Designing a nanobody against an IraD/Gp25-like protein

The target is an IraD/Gp25-like domain-containing protein, possibly just one domain of it.

Target sequence: MMGVNAENGKSLSGRAHLRQSIRDILTTPLGSRVLRRDYGSRLPRLVDAPLNHETQIEFYAATAEALAKWEPRFRLEKVQVDRSGSGRIVLELTGVYLPDGKPIHMDGILG

The binder is a nanobody, a single antibody domain with three variable loops, CDR1 to CDR3.

Starting sequence: EVQLLESGGGLVQPGGSLRLSCAASGRNFVVFNMAWFRQAPGKERELVSEITLRGITYYADSVKGRFTISRDNSKNTLYLQMNSLKPEDTAVYYCNALIYPDGKLTRYWGQGTLVTVSS

Folding the sequences together gives this model.
Amino acid sequence: MMGVNAENGKSLSGRAHLRQSIRDILTTPLGSRVLRRDYGSRLPRLVDAPLNHETQIEFYAATAEALAKWEPRFRLEKVQVDRSGSGRIVLELTGVYLPDGKPIHMDGILG
Amino acid sequence: EVQLLESGGGLVQPGGSLRLSCAASGRNFVVFNMAWFRQAPGKERELVSEITLRGITYYADSVKGRFTISRDNSKNTLYLQMNSLKPEDTAVYYCNALIYPDGKLTRYWGQGTLVTVSS
């Protein structure tokens, strides 16, 4: 775990670690880790799919499932999927870092 | 607009059981993860259990083996079976869910239902 910040018992790198963990979970293909084959998400397999109503549901389900399973410090509040200028799928996330109750926003994931 | 309505709370003796329900209602929505949170007097709201659309479940350590989360996707209804209740389980229990109504996924919250465990 992270080192301890003297003011609040939490590391200032704690939110940075959360951001890295979330990116790692969402961008790691299922089955790609030898010691944790279920670690990761289905998102890497979906990045080339067209963006429409049906695939949005798949993106949202994959995101919500992976984060609920692997990142209990984060409460997911909002997800939005878009297509970048390169044509790649990108996710925008908003949620709460539970140890300090403060909001966190992340974008550019997958793309 | 999508609404979440909890029911099933009440007063129960230690060792007793309760079953909470939470129904999602509205138009043109898909429900993904559903969860129960609880807030005891003077404490912060805490996650009790969560269930994904595909049925993967998660439990806080304090309730494992005693509580069972489930859902009925045909009714968009979430359940929490609470067995072997303790005074420490006394709290307002809140249903919430990640719901897709308008092109993005957003978390919605119910109003809560009170569970009191005392002799």

The site combines a helical surface, mainly target His53 to Lys69, with a strand running from Arg75 to Gln80. Numbering is sequential along each chain and follows no antibody scheme. Every structure and binding outcome here is computed, not measured. Each mutant is built from and compared with the working design, the best so far.

Mutant 1. We change binder phenylalanine 32 to tryptophan and threonine 106 to serine. Phe32, in CDR1, rests on target Ile57, Tyr60 and Ala61, while Thr106, in CDR3, touches target Lys78. This variant's affinity probably sinks far below the working design's. No reliable bound arrangement emerges. Tryptophan may crowd the helix, or serine's missing methyl group may matter.

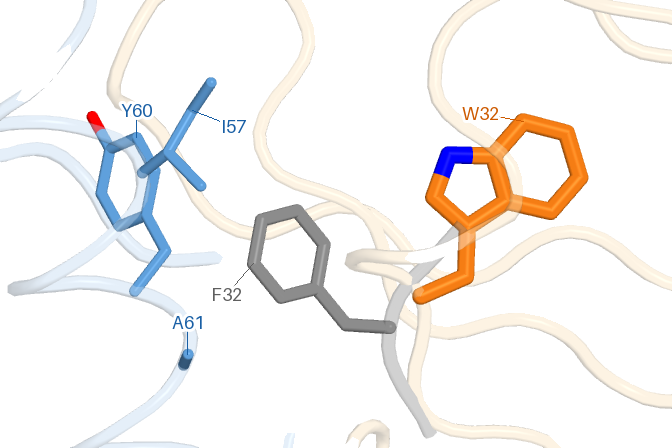
Phenylalanine 32 to tryptophan, overlaid on the earlier pose near target Ile57, Tyr60 and Ala61, with the old side chain gray, the new orange and the target blue. Throughout, dashed lines are the polar contacts of just the one model drawn; some don't hold up in repeat predictions, and the text doesn't count them.

Mutant 2. In CDR3, we change leucine 98 to glutamate and tyrosine 100 to phenylalanine. Leu98 contacts target Leu76. Tyr100 lies against target His53, Ile57 and Tyr60 and hydrogen-bonds to His53 and Gln56. These changes are predicted to decrease affinity sharply. The binder's position becomes uncertain. Burying a charge beside leucine could be costly, but the tyrosine hydroxyl disappears too.

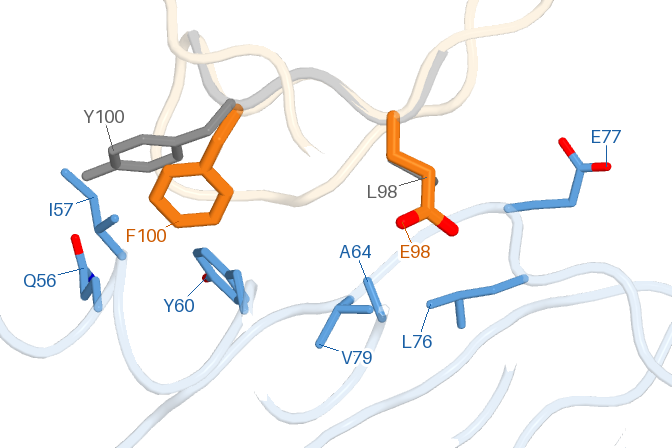
Leucine 98 to glutamate and tyrosine 100 to phenylalanine, overlaid on the earlier pose near target Ile57, Tyr60 and Leu76.

Mutant 3. We change CDR3 leucine 105 to lysine. Leu105 nestles against target Tyr60 and Val79, and its backbone hydrogen-bonds to that of Val79. With this mutation applied, binding is presumably much reduced. The complex cannot be modelled with confidence. A charged side chain likely suits this hydrophobic spot between helix and strand poorly.

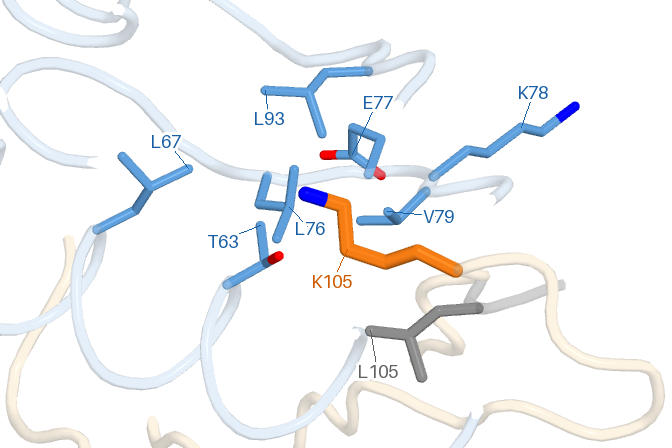
Leucine 105 to lysine, overlaid on the earlier pose near target Leu67, Leu76 and Val79.

Mutant 4. We change asparagine 33 to leucine and tyrosine 100 to phenylalanine. Asn33, in CDR1, touches target Ala64 and hydrogen-bonds to its backbone, while Tyr100 covers the His53 to Tyr60 patch. Affinity probably drops well below the working design's. No dependable pose appears. Both substitutions remove hydrogen-bonding groups, and we cannot separate their effects.

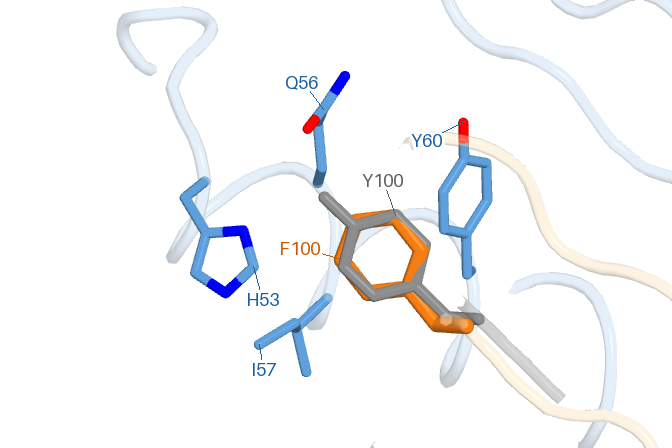
Tyrosine 100 to phenylalanine beside target His53, Gln56, Ile57 and Tyr60.

Mutant 5. We change phenylalanine 32, which lies on target Ile57, Tyr60 and Ala61, to isoleucine. The change greatly increases predicted affinity, and this becomes the working design. Ile32 touches Ala61. Binder Ile56 now reaches target Glu65, Tyr100 settles against target Gln56, and binder Lys104 no longer sits near the like-charged target Lys78. A smaller hydrophobic side chain may let the loops seat better.

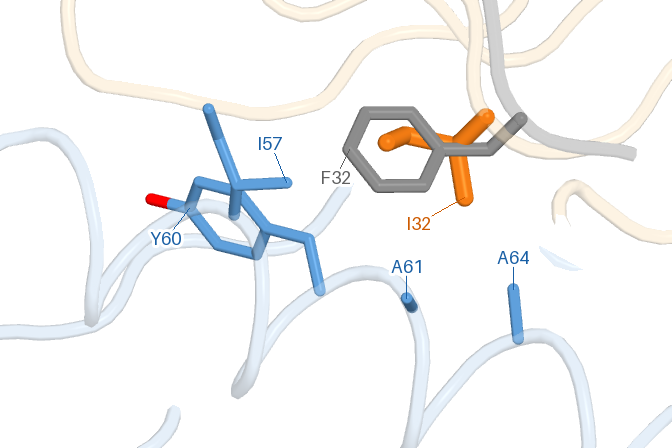
Phenylalanine 32 to isoleucine beside target Ile57, Tyr60, Ala61 and Ala64.

Mutant 6. We change tyrosine 58 to arginine and leucine 105 to threonine. Tyr58, in CDR2, leans on target Ala68 and Lys69, and Leu105 on Tyr60 and Val79. Binding is presumably much weakened. Arg58 keeps Ala68 and hydrogen-bonds to its backbone but loses Lys69. Thr105 retains leucine's partners and adds a hydrogen bond to the Val79 backbone. The new bonds may not repay the lost hydrophobic surface or the positive charge near Lys69.

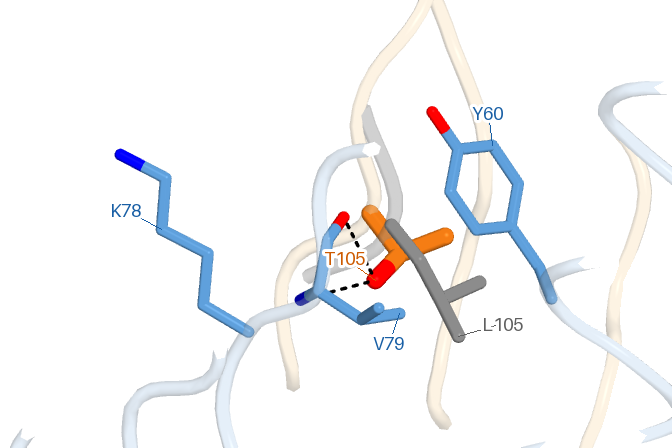
Leucine 105 to threonine beside target Tyr60, Lys78 and Val79.

Mutant 7. We change asparagine 33, the partner of the target Ala64 backbone, to methionine. The variant's affinity probably falls far short of the working design's. Met33 touches Ala64 and Ala68 but makes no hydrogen bond. Binder Ile56 loses target Glu65, and Tyr58 loses Ala68 and Lys69, suggesting that the longer side chain pushes CDR2 off the helix.

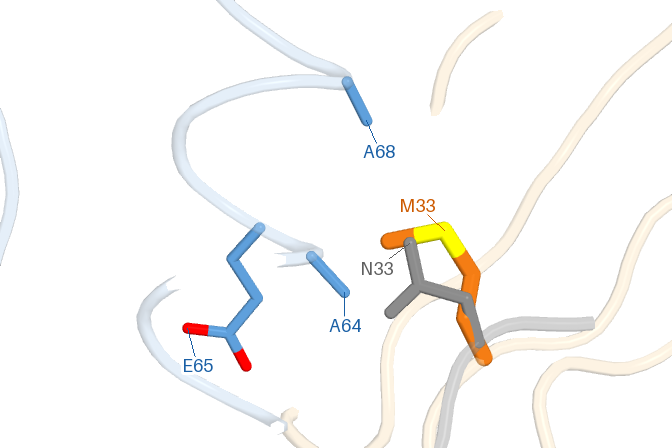
Asparagine 33 to methionine beside target Ala64, Glu65 and Ala68.

Mutant 8. We change CDR2 arginine 54 to leucine. Arg54 forms a salt bridge with target Glu65 and also lies against the like-charged target Arg42. The change decreases predicted affinity steeply. Leu54 only grazes either residue. The salt bridge is apparently worth more than any relief from repulsion.

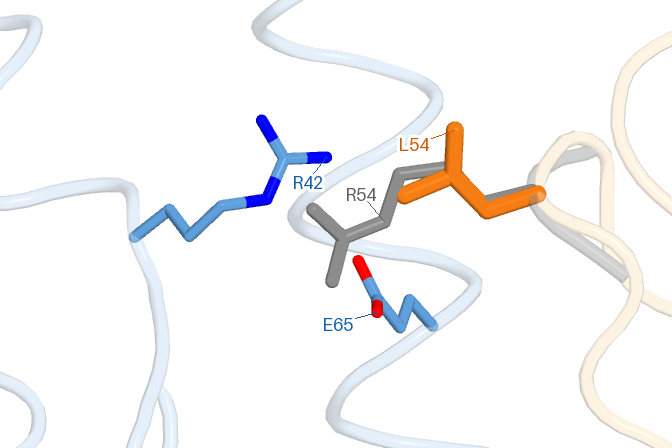
Arginine 54 to leucine beside target Arg42 and Glu65.

Mutant 9. We change asparagine 33, which sits against target Ala64, to tryptophan. With this applied, binding is presumably greatly reduced. The binder has no convincing placement. Together with methionine, this suggests that there is little spare room against the helix here.

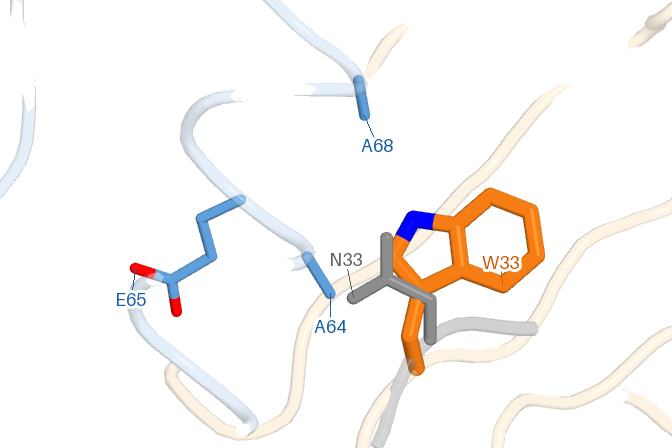
Asparagine 33 to tryptophan beside target Ala64, Glu65 and Ala68.

Mutant 10. We change glutamate 50 to aspartate and leucine 105 to aspartate. Glu50, in CDR2, only brushes target Ala68, whereas Leu105 rests on Tyr60 and Val79. Affinity probably sinks far beneath the working design's. No trustworthy complex emerges. Given the lysine result, charge at position 105 is the likelier cause, though it is not isolated here.

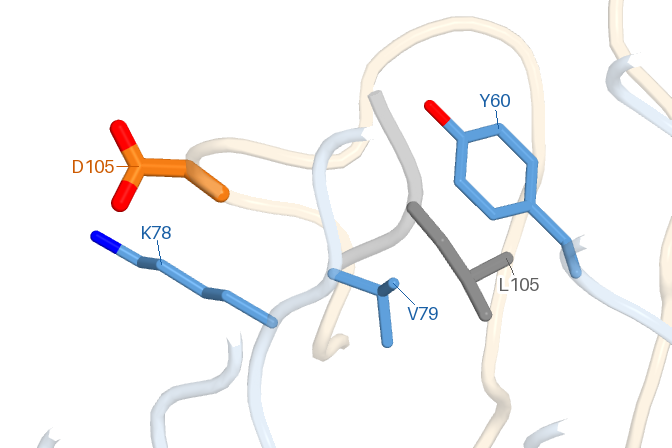
Leucine 105 to aspartate, overlaid on the earlier pose near target Tyr60, Lys78 and Val79.

Mutant 11. We change tyrosine 58, which contacts target Ala68 and Lys69, to phenylalanine. The change increases predicted affinity, and we carry it forward alongside Ile32. Phe58 keeps both partners, so the contacts do not explain the gain. Perhaps the hydroxyl was shielded from water without finding a hydrogen bond.

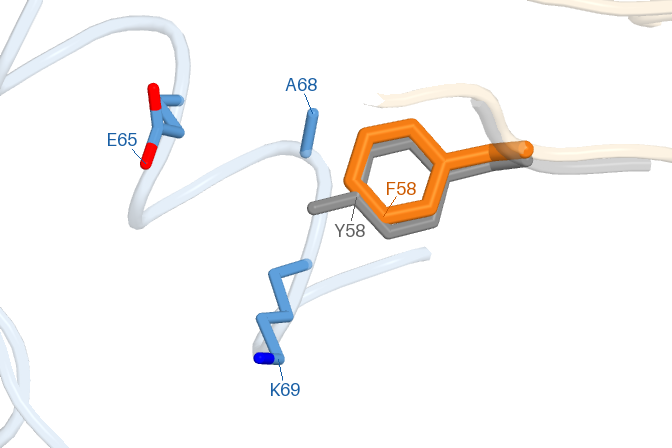
Tyrosine 58 to phenylalanine beside target Glu65, Ala68 and Lys69.

Mutant 12. We change leucine 98 to isoleucine and tyrosine 100 to tryptophan. Leu98 touches target Leu76. Tyr100 now covers target His53, Gln56, Ile57 and Tyr60, hydrogen-bonding to Gln56. Binding is presumably reduced. Both replacements keep their neighbours, and Arg54 picks up contact with target Arg42, but the Gln56 hydrogen bond goes. That loss or either new shape could be responsible.

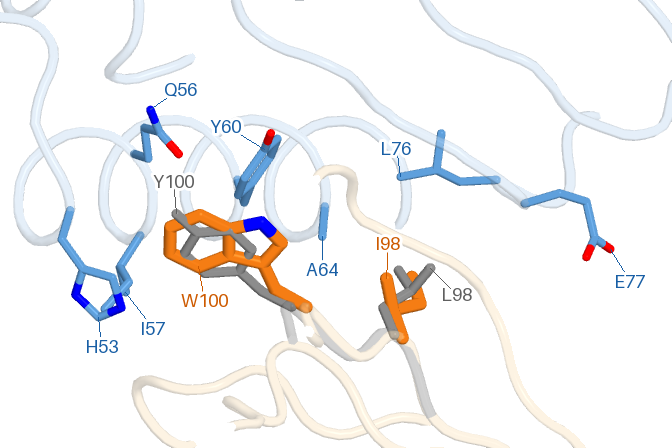
Leucine 98 to isoleucine and tyrosine 100 to tryptophan beside target His53, Gln56, Tyr60 and Leu76.

Mutant 13. We change isoleucine 32 to leucine and leucine 98 to alanine. In the current model, Ile32 touches target Tyr60 and Ala61, and Leu98 meets Leu76. Affinity probably drops far below the working design's. Leu32 keeps both partners, but Ala98 makes no lasting contact, and framework Trp109 loses target Arg75. A gap beside the strand is plausible, although position 32 may contribute.

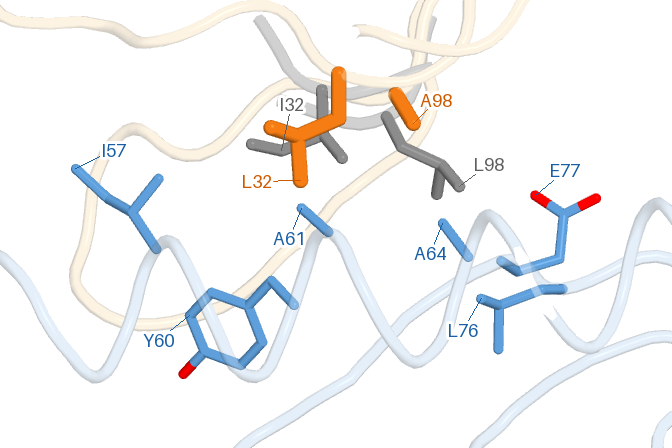
Isoleucine 32 to leucine and leucine 98 to alanine beside target Tyr60, Ala61 and Leu76.

Mutant 14. We change tyrosine 100 to phenylalanine and proline 101 to lysine. Tyr100 covers its helical patch and bonds to target Gln56, while Pro101 has no consistent target contact. These changes increase predicted affinity, and both join the working design. Phe100 keeps the packing without the hydrogen bond, and Lys101 also stays clear of the target. Removing proline may relax CDR3, but neither mutation can take sole credit. Phe100 is evidently tolerated here, casting suspicion on its companion mutations in mutants 2 and 4.

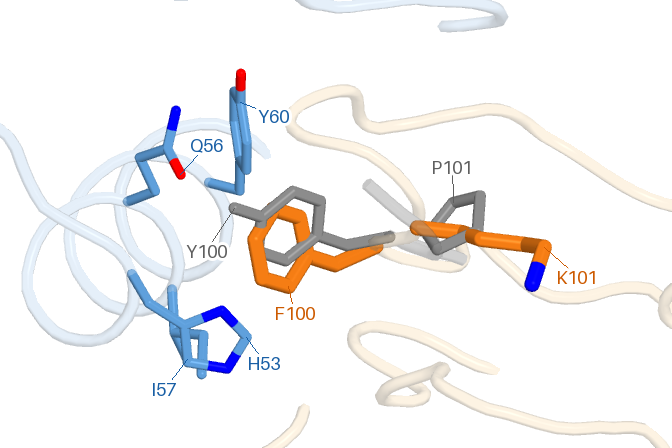
Tyrosine 100 to phenylalanine and proline 101 to lysine near target His53, Gln56, Ile57 and Tyr60.

Mutant 15. We change phenylalanine 100, which spans target His53, Gln56, Ile57 and Tyr60, to asparagine. Binding is presumably maintained at about the same level, and the working design keeps Phe100. Asn100 touches only Tyr60, but binder Val30 gains target Ile57 and Ile32 gains Tyr60. CDR1 may compensate for the missing ring.

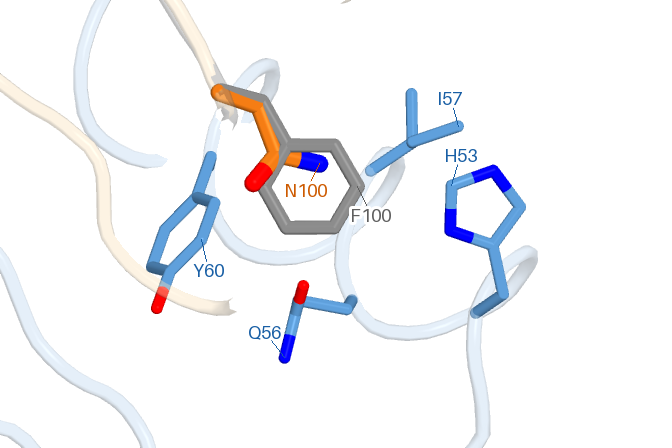
Phenylalanine 100 to asparagine beside target His53, Gln56, Ile57 and Tyr60.

Mutant 16. We change CDR3 arginine 107 to phenylalanine. Arg107 lies along target Glu77 and the like-charged Arg75, hydrogen-bonds to the Leu76 backbone, and pairs backbones with Glu77. Affinity probably falls far below the working design's. Phe107 retains only the Glu77 contacts, and Trp109 loses Arg75. Binder Glu50 and Asn96 form new polar links to Arg75, and Leu98 reaches Glu77, but these seemingly cannot replace arginine's hold on the strand.

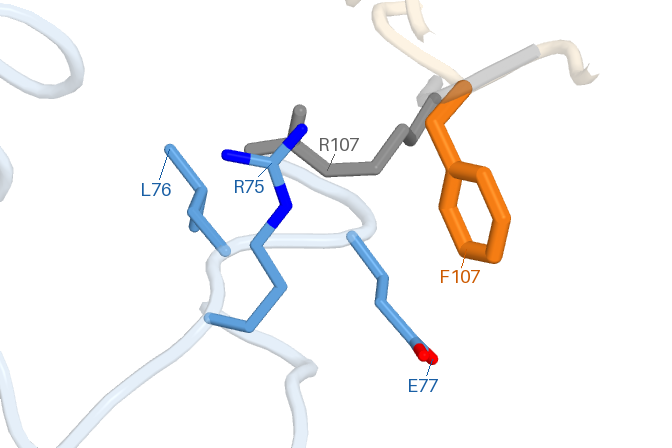
Arginine 107 to phenylalanine beside target Arg75, Leu76 and Glu77.

Mutant 17. We change CDR2 threonine 52, which touches target Glu65, to histidine. The change decreases predicted affinity. His52 reaches both Glu65 and Ala64, while binder Asn33 loses Ala64. The larger ring may simply displace its neighbour.

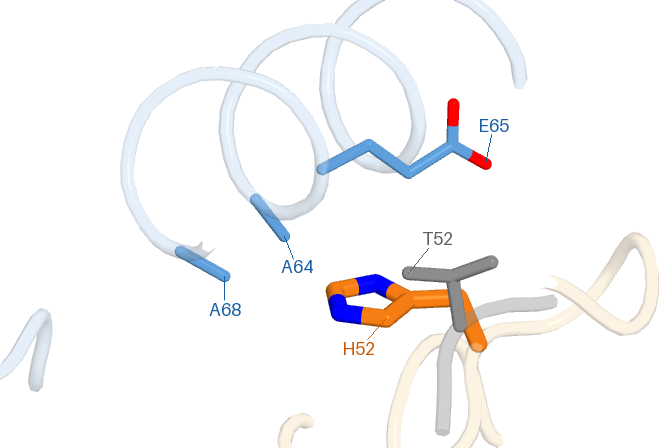
Threonine 52 to histidine beside target Ala64, Glu65 and Ala68.

The best design overall is mutant 14, carrying Ile32, Phe58, Phe100 and Lys101. Its interface is modelled confidently, and its predicted binding far exceeds that of the start.

Final sequence: EVQLLESGGGLVQPGGSLRLSCAASGRNFVVINMAWFRQAPGKERELVSEITLRGITFYADSVKGRFTISRDNSKNTLYLQMNSLKPEDTAVYYCNALIFKDGKLTRYWGQGTLVTVSS

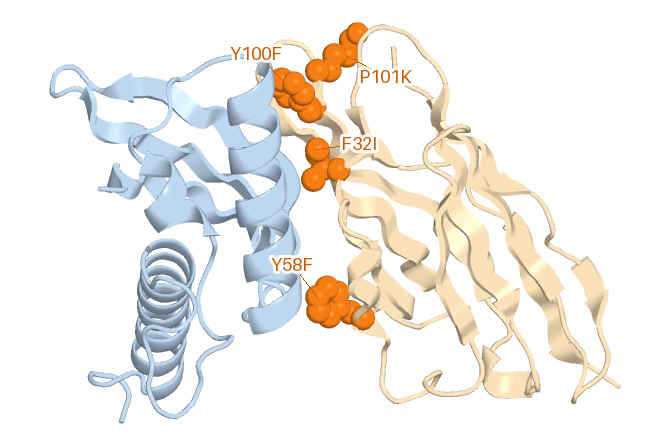
The final complex, with the target pale blue, the binder pale orange and side chains that differ from the start as orange spheres.

Along the target helix, the predictions favor compact side chains: isoleucine at binder position 32 against Ala61, asparagine at 33 against Ala64, and threonine at 52 against Glu65. They also favor arginine at 54 for the Glu65 salt bridge and phenylalanine at 58 over Ala68 and Lys69. Position 100 is more forgiving, with phenylalanine and asparagine faring alike.

Along the strand, they favor leucine at 105 between target Tyr60 and Val79, and arginine at 107 beside Leu76 and Glu77, with both residues pairing backbones with the target. Leucine at 98 also appears to suit Leu76, though it is only ever changed in combination. Framework Phe37 and Trp109, both untested, rest on target Arg75.

The predictions argue against charge at 105, added bulk at 33 or 52, and exchanging either arginine for a hydrophobic residue merely because it lies near a like charge.